The target was chorismate mutase from Enterobacterales.

Target sequence: MTSQQSIAPSQCANMEAIRNEIDAIDRQVIRLLARRFDYVKAAAPFKKNPDEVQARERFTSMLAQRRDWATDYGLDAEMIEKLYRDLVGWFIAQEMAHWSGQNAERA

Starting nanobody, numbered sequentially along the chain: QVQLQESGGGLVQAGGSLRLSCVASGRISDYKLTVWFRQAPGKERKFVAAIFSWWTLYAESVKGRFTISRDNAKNTVHLQMNSLKPEDTAVYYCHSIDMLPFDHYWGKGTQVTVSS

Predicted starting complex, target first:
């Protein structure tokens, strides 16, 4: 059984069709980012003795892989790397706020 | 070799204001997360505020009173502390994480004392 596909970019008849496809994609992207954050939060108990060298190496390896995936899909590797650095920076700040016992949520 | 230096602490009356600065000596990329923590005697260190990219984040206890900001040209992050209370008394530390190449840096802290 093959999965159903949305309208291909070249087969969109007008701007409304293009916008609908982009909106659907963006909703999926946001949903997947939320799921990614759930796993980042779940990882905290396993970070008992963080080694700065090991953390740096894992971060660098992760970014190198994201760059490779970007190139495979025809995206600019540097842009995708920056996107993931920003994303990780946000998650680190959230973890630091949570770990210190402070409530960093909106009032 | 990067070092962070906090300044701007001191003794202030309740209701007063102080402006802390965290200056990096040496090269850190523009992609840095900077966090202010504070630690009162005998207490564990607590998150105060963070700034990265286009956003800021505040502990609930300081929201509306403290403002974090940065001046990339001067390699400096500021913490403007208004409406200070005695419970804000602590040593304030800045911590920066360079997101390119993912290195951590700490300052030595600056004392803030708020008298009633």
């Amino acid at each position: 059984m093959t999965s159903q596909q949305s309208i291909a970019p070249s087969q969109c008849a007008n701007m409304e069709a293009i916008r609908n496809e982009i909106d659907a994609i963006d909703r999926q992207v946001i949903r997947l980012l939320a799921r990614r954050f759930d796993y980042v939060k779940a990882a905290a108990p396993f970070k008992k003795n963080p080694d700065e060298v090991q953390a740096r190496e894992r971060f660098t390896s992760m970014l190198a892989q994201r760059r490779d995936w970007a190139t495979d899909y025809g995206l600019d590797a540097e842009m995708i790397e920056k996107l993931y650095r920003d994303l990780v920076g946000w998650f680190i700040a959230q973890e630091m706020a949570h770990w210190s016992g402070q409530n960093a949520e909106r009032a | 070799q990067v070092q962070l230096q906090e300044s701007g602490g001191g003794l202030v009356q309740a209701g007063g204001s102080l402006r802390l600065s965290c200056v990096a000596s040496g090269r850190i990329s523009d992609y840095k997360l900077t966090v202010w923590f504070r630690q009162a005697p005998g207490k564990e260190r607590k998150f105060v505020a963070a700034i990265f990219s286009w956003w800021t984040l505040y502990a609930e206890s300081v929201k509306g009173r403290f403002t974090i900001s940065r001046d990339n040209a001067k390699n400096t992050v500021h913490l403007q502390m208004n409406s200070l209370k005695p419970e804000d008394t602590a040593v304030y530390y800045c911590h920066s994480i360079d997101m390119l190449p993912f290195d951590h840096y700490w300052g030595k802290g600056t004392q803030v004392t708020v008298s009633s």

However plausible they look, the structures and binding effects described here were predicted, not measured.

## Round 1

L33W/W55M/Y58W gave a poorer predicted binder than the starting nanobody, which remained the baseline. Originally, binder L33 in CDR1 lay against target I92 and A93, while binder W55 in CDR2 covered G89, W90 and A93 on the same target helix. Binder Y58 had no stable contact. The variant could not be placed reliably, so its contacts offered no explanation.

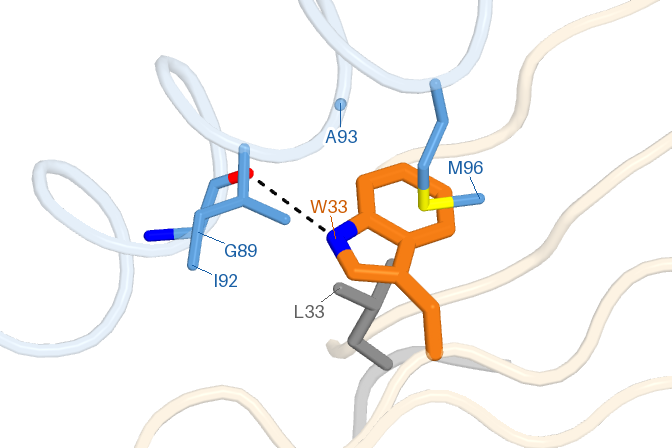
L33W beside target I92, A93 and M96, with the old side chain gray, the new one orange and target residues blue. Here and below, any dashes link polar atoms that lie close in one sampled model; some don't hold up in repeat predictions, and the text doesn't count them.

## Round 2

F52G/Y58M ranked about level with the baseline and was not kept. Glycine gave up the ring that had rested on target R85, D86 and G89, and binder position 58 stayed out of contact. The nanobody shifted, and its M99 lost a backbone hydrogen bond to target R85. In possible compensation, binder S53 hydrogen-bonded to target D86 and binder L33 reached target G89.

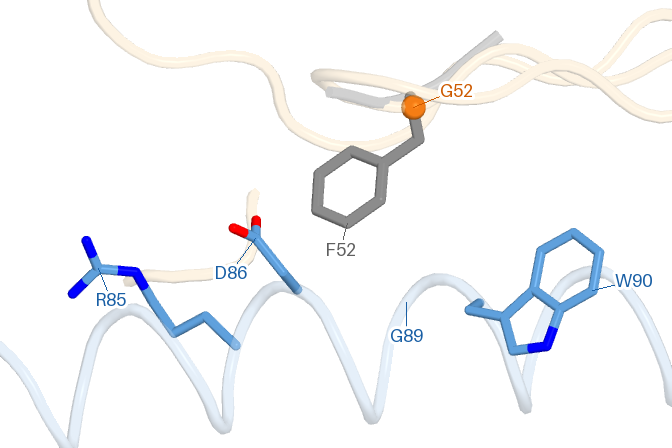
F52G near target R85, D86 and G89.

## Round 3

F52L/F102E/D103Y was computed to be unfavorable and was dropped. In the baseline's CDR3, F102 had leaned on target R56, F59 and I92, and binder D103 had formed a salt bridge with that arginine. No dependable pose emerged. Placing a carboxylate beside two hydrophobic target residues may have been costly, but the replacements could not be separated.

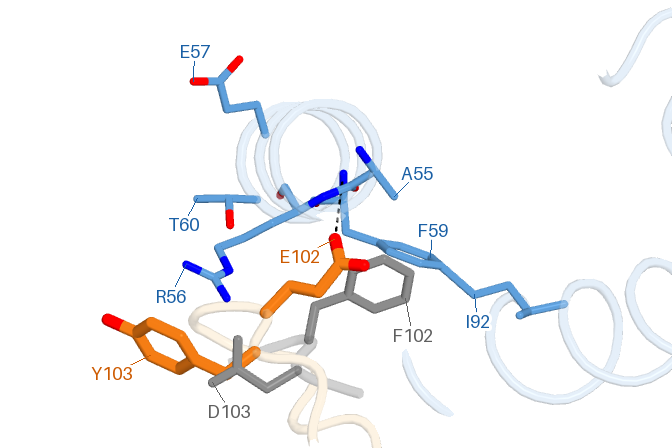
F102E/D103Y with target R56, F59 and I92.

## Round 4

By the model, L33K/L100F/D103S was less likely to bind, and the baseline stood. It put a charge where binder L33 had met nonpolar target I92 and A93, enlarged a side chain lying along target R85, and removed the acid paired with target R56. Burying lysine was one possible penalty, though the variant's placement was too uncertain to tell.

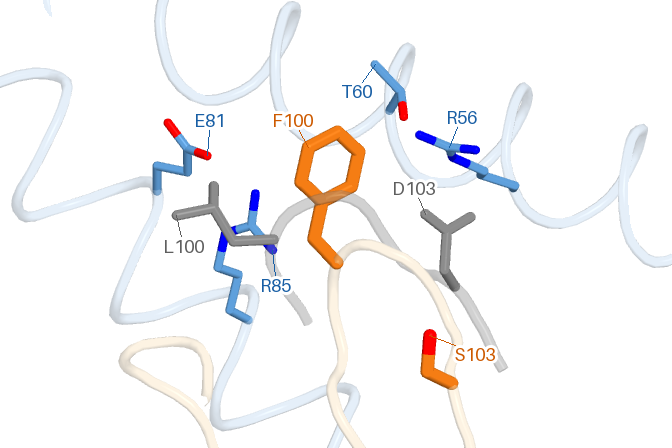
L100F/D103S near target R56 and R85.

## Round 5

L33V/M99W/L100D ranked worse and was discarded. Binder M99 had fitted among target F59, R85 and V88, where a rigid indole might be harder to accommodate than flexible methionine. That remained a guess, since the new complex had no trustworthy geometry and two other contacting residues had also changed.

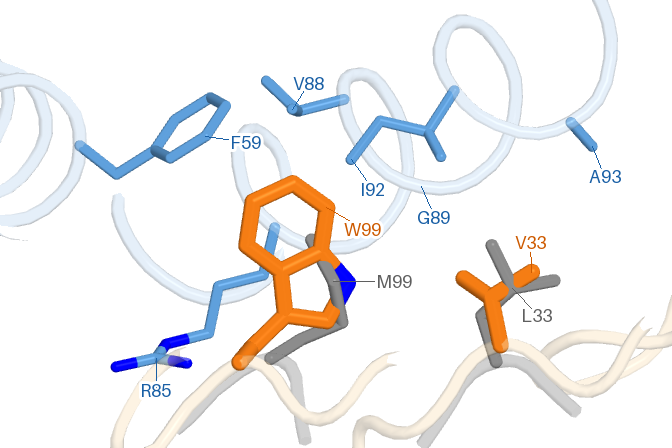
M99W and L33V with target F59, R85, V88, I92 and A93.

## Round 6

L33F/Y58L/L100R was roughly equivalent by the score, so it was not adopted. Binder F33 kept the leucine's contacts with target I92 and A93 and extended to M96, while binder L58 stayed clear of the target. Binder R100 still lay against target R85, now bringing like charges together, and binder M99 lost its packing there. The extra hydrophobic contact may have offset these costs.

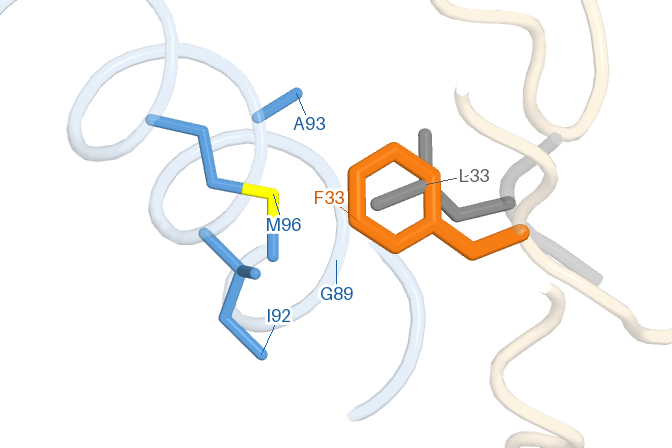
L33F alongside target I92, A93 and M96.

## Round 7

L57Y/M99P was inferior by the score and was set aside. Binder L57 had touched target A93, and binder M99 had supplied both packing and a backbone hydrogen bond to target R85. Proline restricts the backbone and lacks methionine's reach, so it may have disturbed CDR3, but no reliable pose was available to support this.

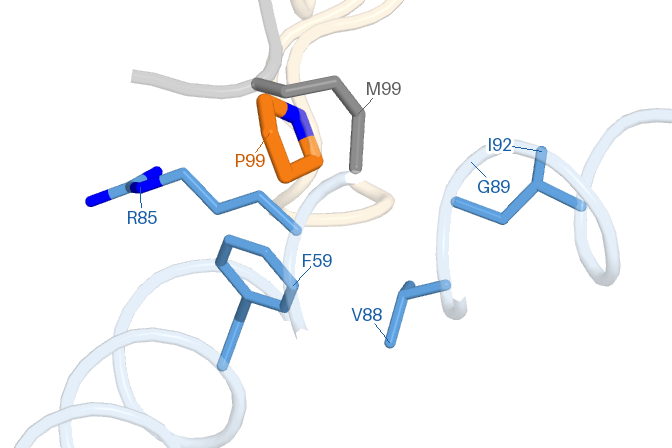
M99P, with the variant laid onto the earlier design's pose, near target F59, R85 and V88.

## Round 8

L57S/D103E made a poorer predicted binder, leaving the baseline unchanged. Serine removed most of the nonpolar side chain that had met target A93. Glutamate preserved the charge that had paired with target R56, on a longer arm. With no convincing placement for the variant, neither replacement could be singled out.

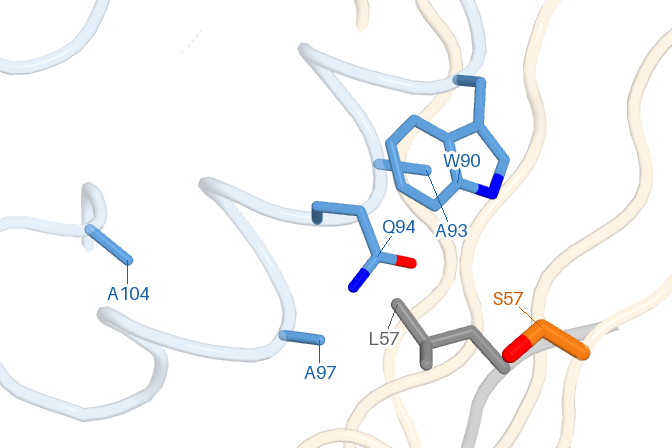
L57S near target A93, Q94 and A97.

## Round 9

F52K/M99E/P101G was computed to be about neutral and was not carried forward. In a shifted pose, binder K52 formed a salt bridge with target D86, and binder E99 formed another with target R85. Binder S53 and W54 also hydrogen-bonded to target D86.

CDR3 lost packing, however. Its G101 only grazed target I92, whereas proline had rested on target R56. Binder L100 left target R85, and binder F102 left target F59 and I92. The polar gains apparently did no more than balance these losses.

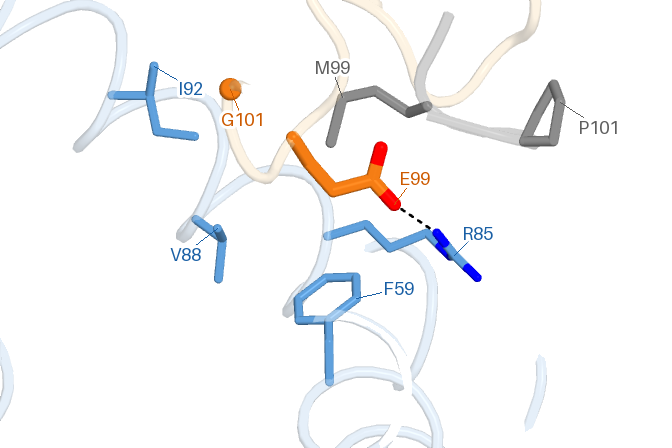
M99E/P101G, with the old binder laid onto the new pose, near target F59, R85 and I92.

## Round 10

W55F/D103Y ranked better and became the baseline. The smaller ring of binder F55 kept target W90 and A93 but no longer reached G89. Binder Y103 traded the salt bridge for packing against target R56, a reasonable match because aromatic rings can lie along arginine side chains. Elsewhere, binder W54 met target W90 and binder H104 met target E52, although binder M99 lost packing with target R85.

D103Y had also appeared in the unfavorable round 3, a reminder that a group's outcome need not apply to each member.

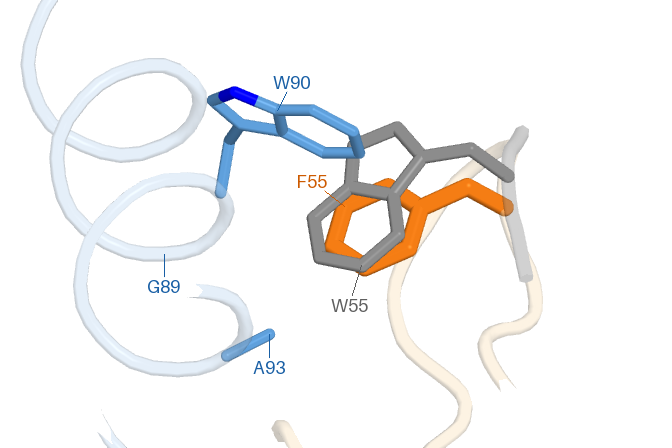
W55F beside target G89, W90 and A93.

## Round 11

Adding W54F/P101T/F102Y produced a better predicted binder, and all three replacements were kept. Binder Y102 retained the ring's contacts with target R56, F59 and I92 and added A55. Binder T101 brushed target R56, where the baseline's proline had made no lasting contact. In CDR2, position 54 lost target W90 and binder F55 lost target A93. The tyrosine's wider coverage may have outweighed those losses, but it was not tested alone.

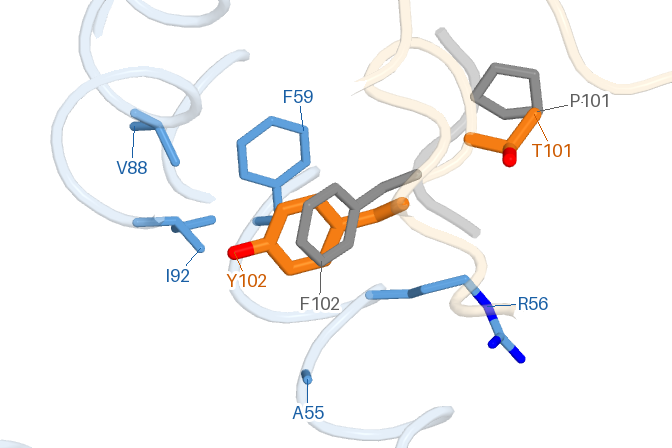
F102Y and P101T with target A55, R56, F59 and I92.

## Round 12

With Y31N/F52G/H104K, the nanobody was more likely to bind, by the model, and this became the new baseline. Binder H104 had only skimmed target E52, whereas lysine formed a salt bridge with E105 in a target loop. Binder Y31 had packed against target R85 and D86 and hydrogen-bonded to the latter, but asparagine hardly reached either. Binder G52 gave up contact with target D86 and G89.

Neighbors in CDR2 took over. Binder S53 hydrogen-bonded to target D86, binder F54 settled against the same residue, and binder F55 reached target G89. The serine's bond had also accompanied replacement of binder F52 in rounds 2 and 9, suggesting that removing the ring let this loop approach the helix differently.

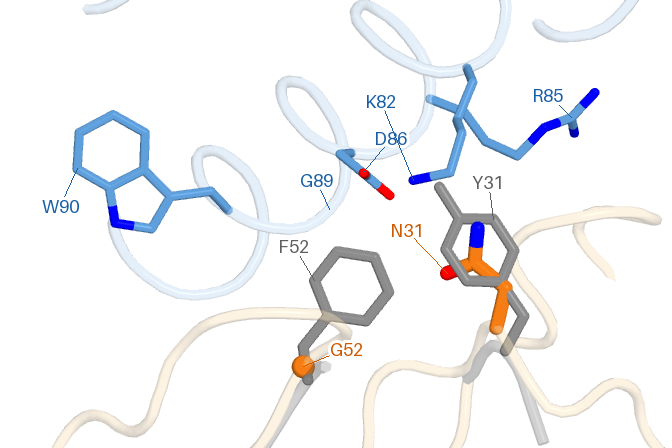
Y31N/F52G near target R85, D86 and G89.

## Round 13

L33Y/T101D/K104R ranked far worse and was rejected. Binder Y33 left target I92 and A93 for G89 and a hydrogen bond to D86, while binder F55 lost target G89. Binder R104 kept the positive charge but exchanged the salt bridge to target E105 for a backbone hydrogen bond to target E52. Binder D101 made only glancing contact with target R56 and R85. Losing a hydrophobic contact and a charge pair together might explain the large drop.

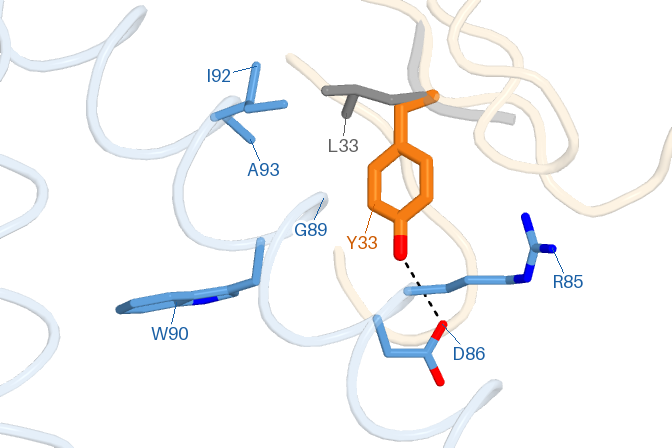
L33Y with target D86, G89, I92 and A93.

## Round 14

The model rated N31D/F55S less likely to bind, so the round 12 baseline stayed. Binder D31 gained salt bridges with target K82 and R85 but sat near the like-charged target D86. Binder S55 touched only target W90, where phenylalanine had also covered G89 and A93. Binder M99 and L100 both lost backbone hydrogen bonds to target R85. The new charge pairs seemingly could not repay these costs.

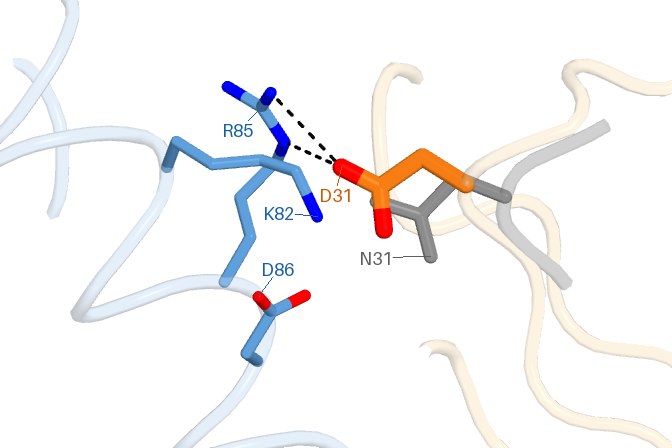
N31D beside target K82, R85 and D86.

## Round 15

N31Q/F55W/L57S was inferior by the score and was not retained. Each new side chain made a hydrogen bond: Q31 to the backbone of target K82, W55 to target D86 and S57 to target Q94. However, binder positions 33 and 57 both lost target A93, binder F54 lost target W90, and binder L100 lost its backbone bond to target R85. Surface hydrogen bonds compete with water and may have been worth less than the contacts surrendered.

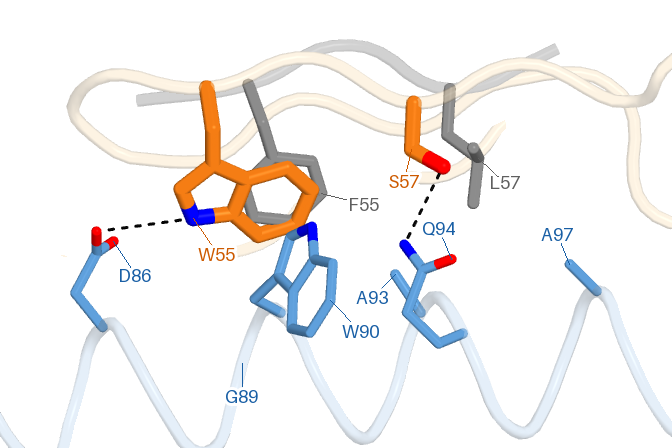
F55W/L57S with target D86, W90, A93 and Q94.

## Round 16

Y102L/Y103R/K104Y was computed to be unfavorable, and the baseline held. Binder L102 kept target R56 and F59 but missed A55 and I92, although binder M99 picked up the latter. Binder R103 placed a positive charge against target R56, and binder Y104 abandoned the salt bridge with target E105 for faint contact with I92 and M96. Any of the three could have contributed.

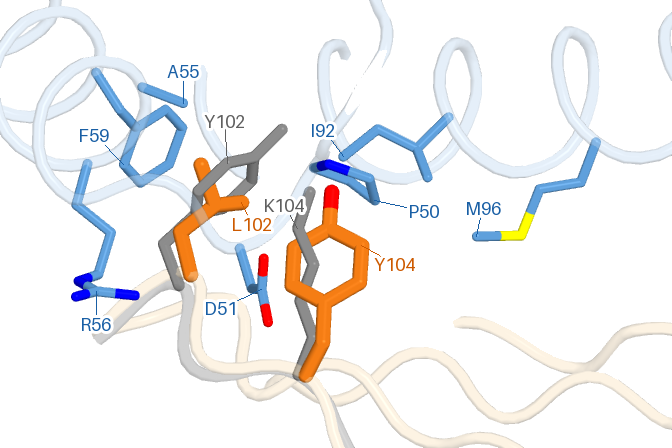
Y102L/K104Y near target A55, R56, F59, I92 and M96.

## Round 17

L33M/L57K yielded a poorer predicted binder and was dropped. Locally, little looked amiss: binder M33 added target G89 to the leucine's contacts, and binder K57 traded target A93 for A97 while hydrogen-bonding to Q94. The cost may have lain in CDR3, where M99 and L100 again lost their backbone hydrogen bonds to target R85.

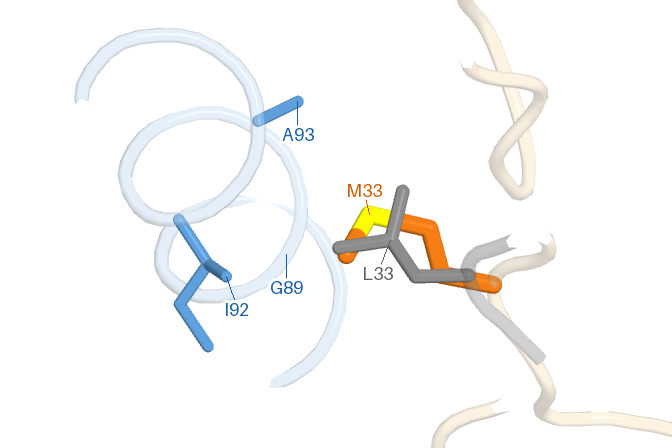
L33M alongside target G89, I92 and A93.

## Round 18

N31L/F55P/Y103W ranked worse and was not kept. Binder W103 lay against target R56 as tyrosine had, but neither L31 nor P55 of the binder held a contact. Binder F54 took over target G89 and A93 while leaving D86, and binder K104 gained a salt bridge with target E52. This rearrangement may have been an incomplete substitute for the ring at position 55.

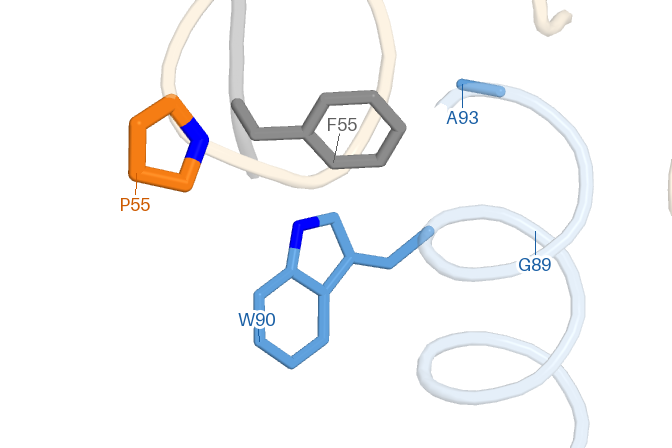
F55P near target G89, W90 and A93.

## What the predictions favored

The best design came from round 12 and carried Y31N/F52G/W54F/W55F/P101T/F102Y/D103Y/H104K. It ranked far better than the start, with moderate confidence in its predicted interface.

Final sequence: QVQLQESGGGLVQAGGSLRLSCVASGRISDNKLTVWFRQAPGKERKFVAAIGSFFTLYAESVKGRFTISRDNAKNTVHLQMNSLKPEDTAVYYCHSIDMLTYYKYWGKGTQVTVSS

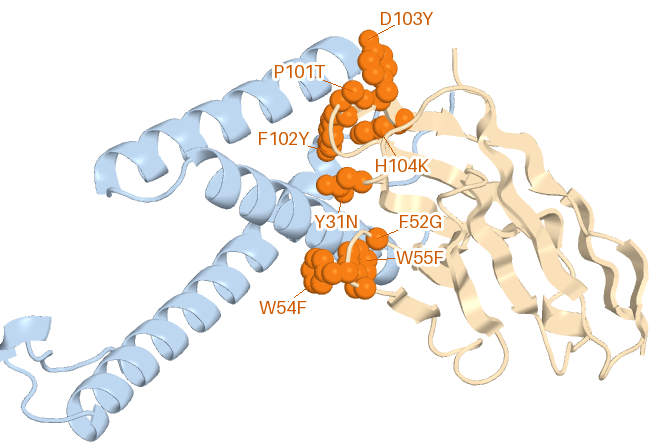
The final complex, with the target pale blue, the binder pale orange and side chains that differ from the start as orange spheres.

Because replacements always came in groups, preferences at single positions remained inferences. The predictions favored nonpolar cover along the target helix from R85 to A97. Binder L33 and L57 flanked target A93, binder F54 and F55 met target W90, and the unvaried binder V35, F37 and F47 gathered around target M96. Glycine at binder position 52 accompanied a hydrogen bond from its neighbor S53 to target D86.

In CDR3, the predictions favored M99 and L100 with their backbone bonds to target R85 intact, an aromatic ring at 102 spanning target A55, R56, F59 and I92, tyrosine at 103 against target R56, and lysine at 104 paired with target E105.

They disfavored designs with lysine, tyrosine or tryptophan at binder position 33, polar residues at 57, no aromatic ring at 55 or 102, or arginine facing target R56. Extra salt bridges and hydrogen bonds generally brought no predicted gain when they came at the expense of nonpolar packing or the backbone bonds to target R85.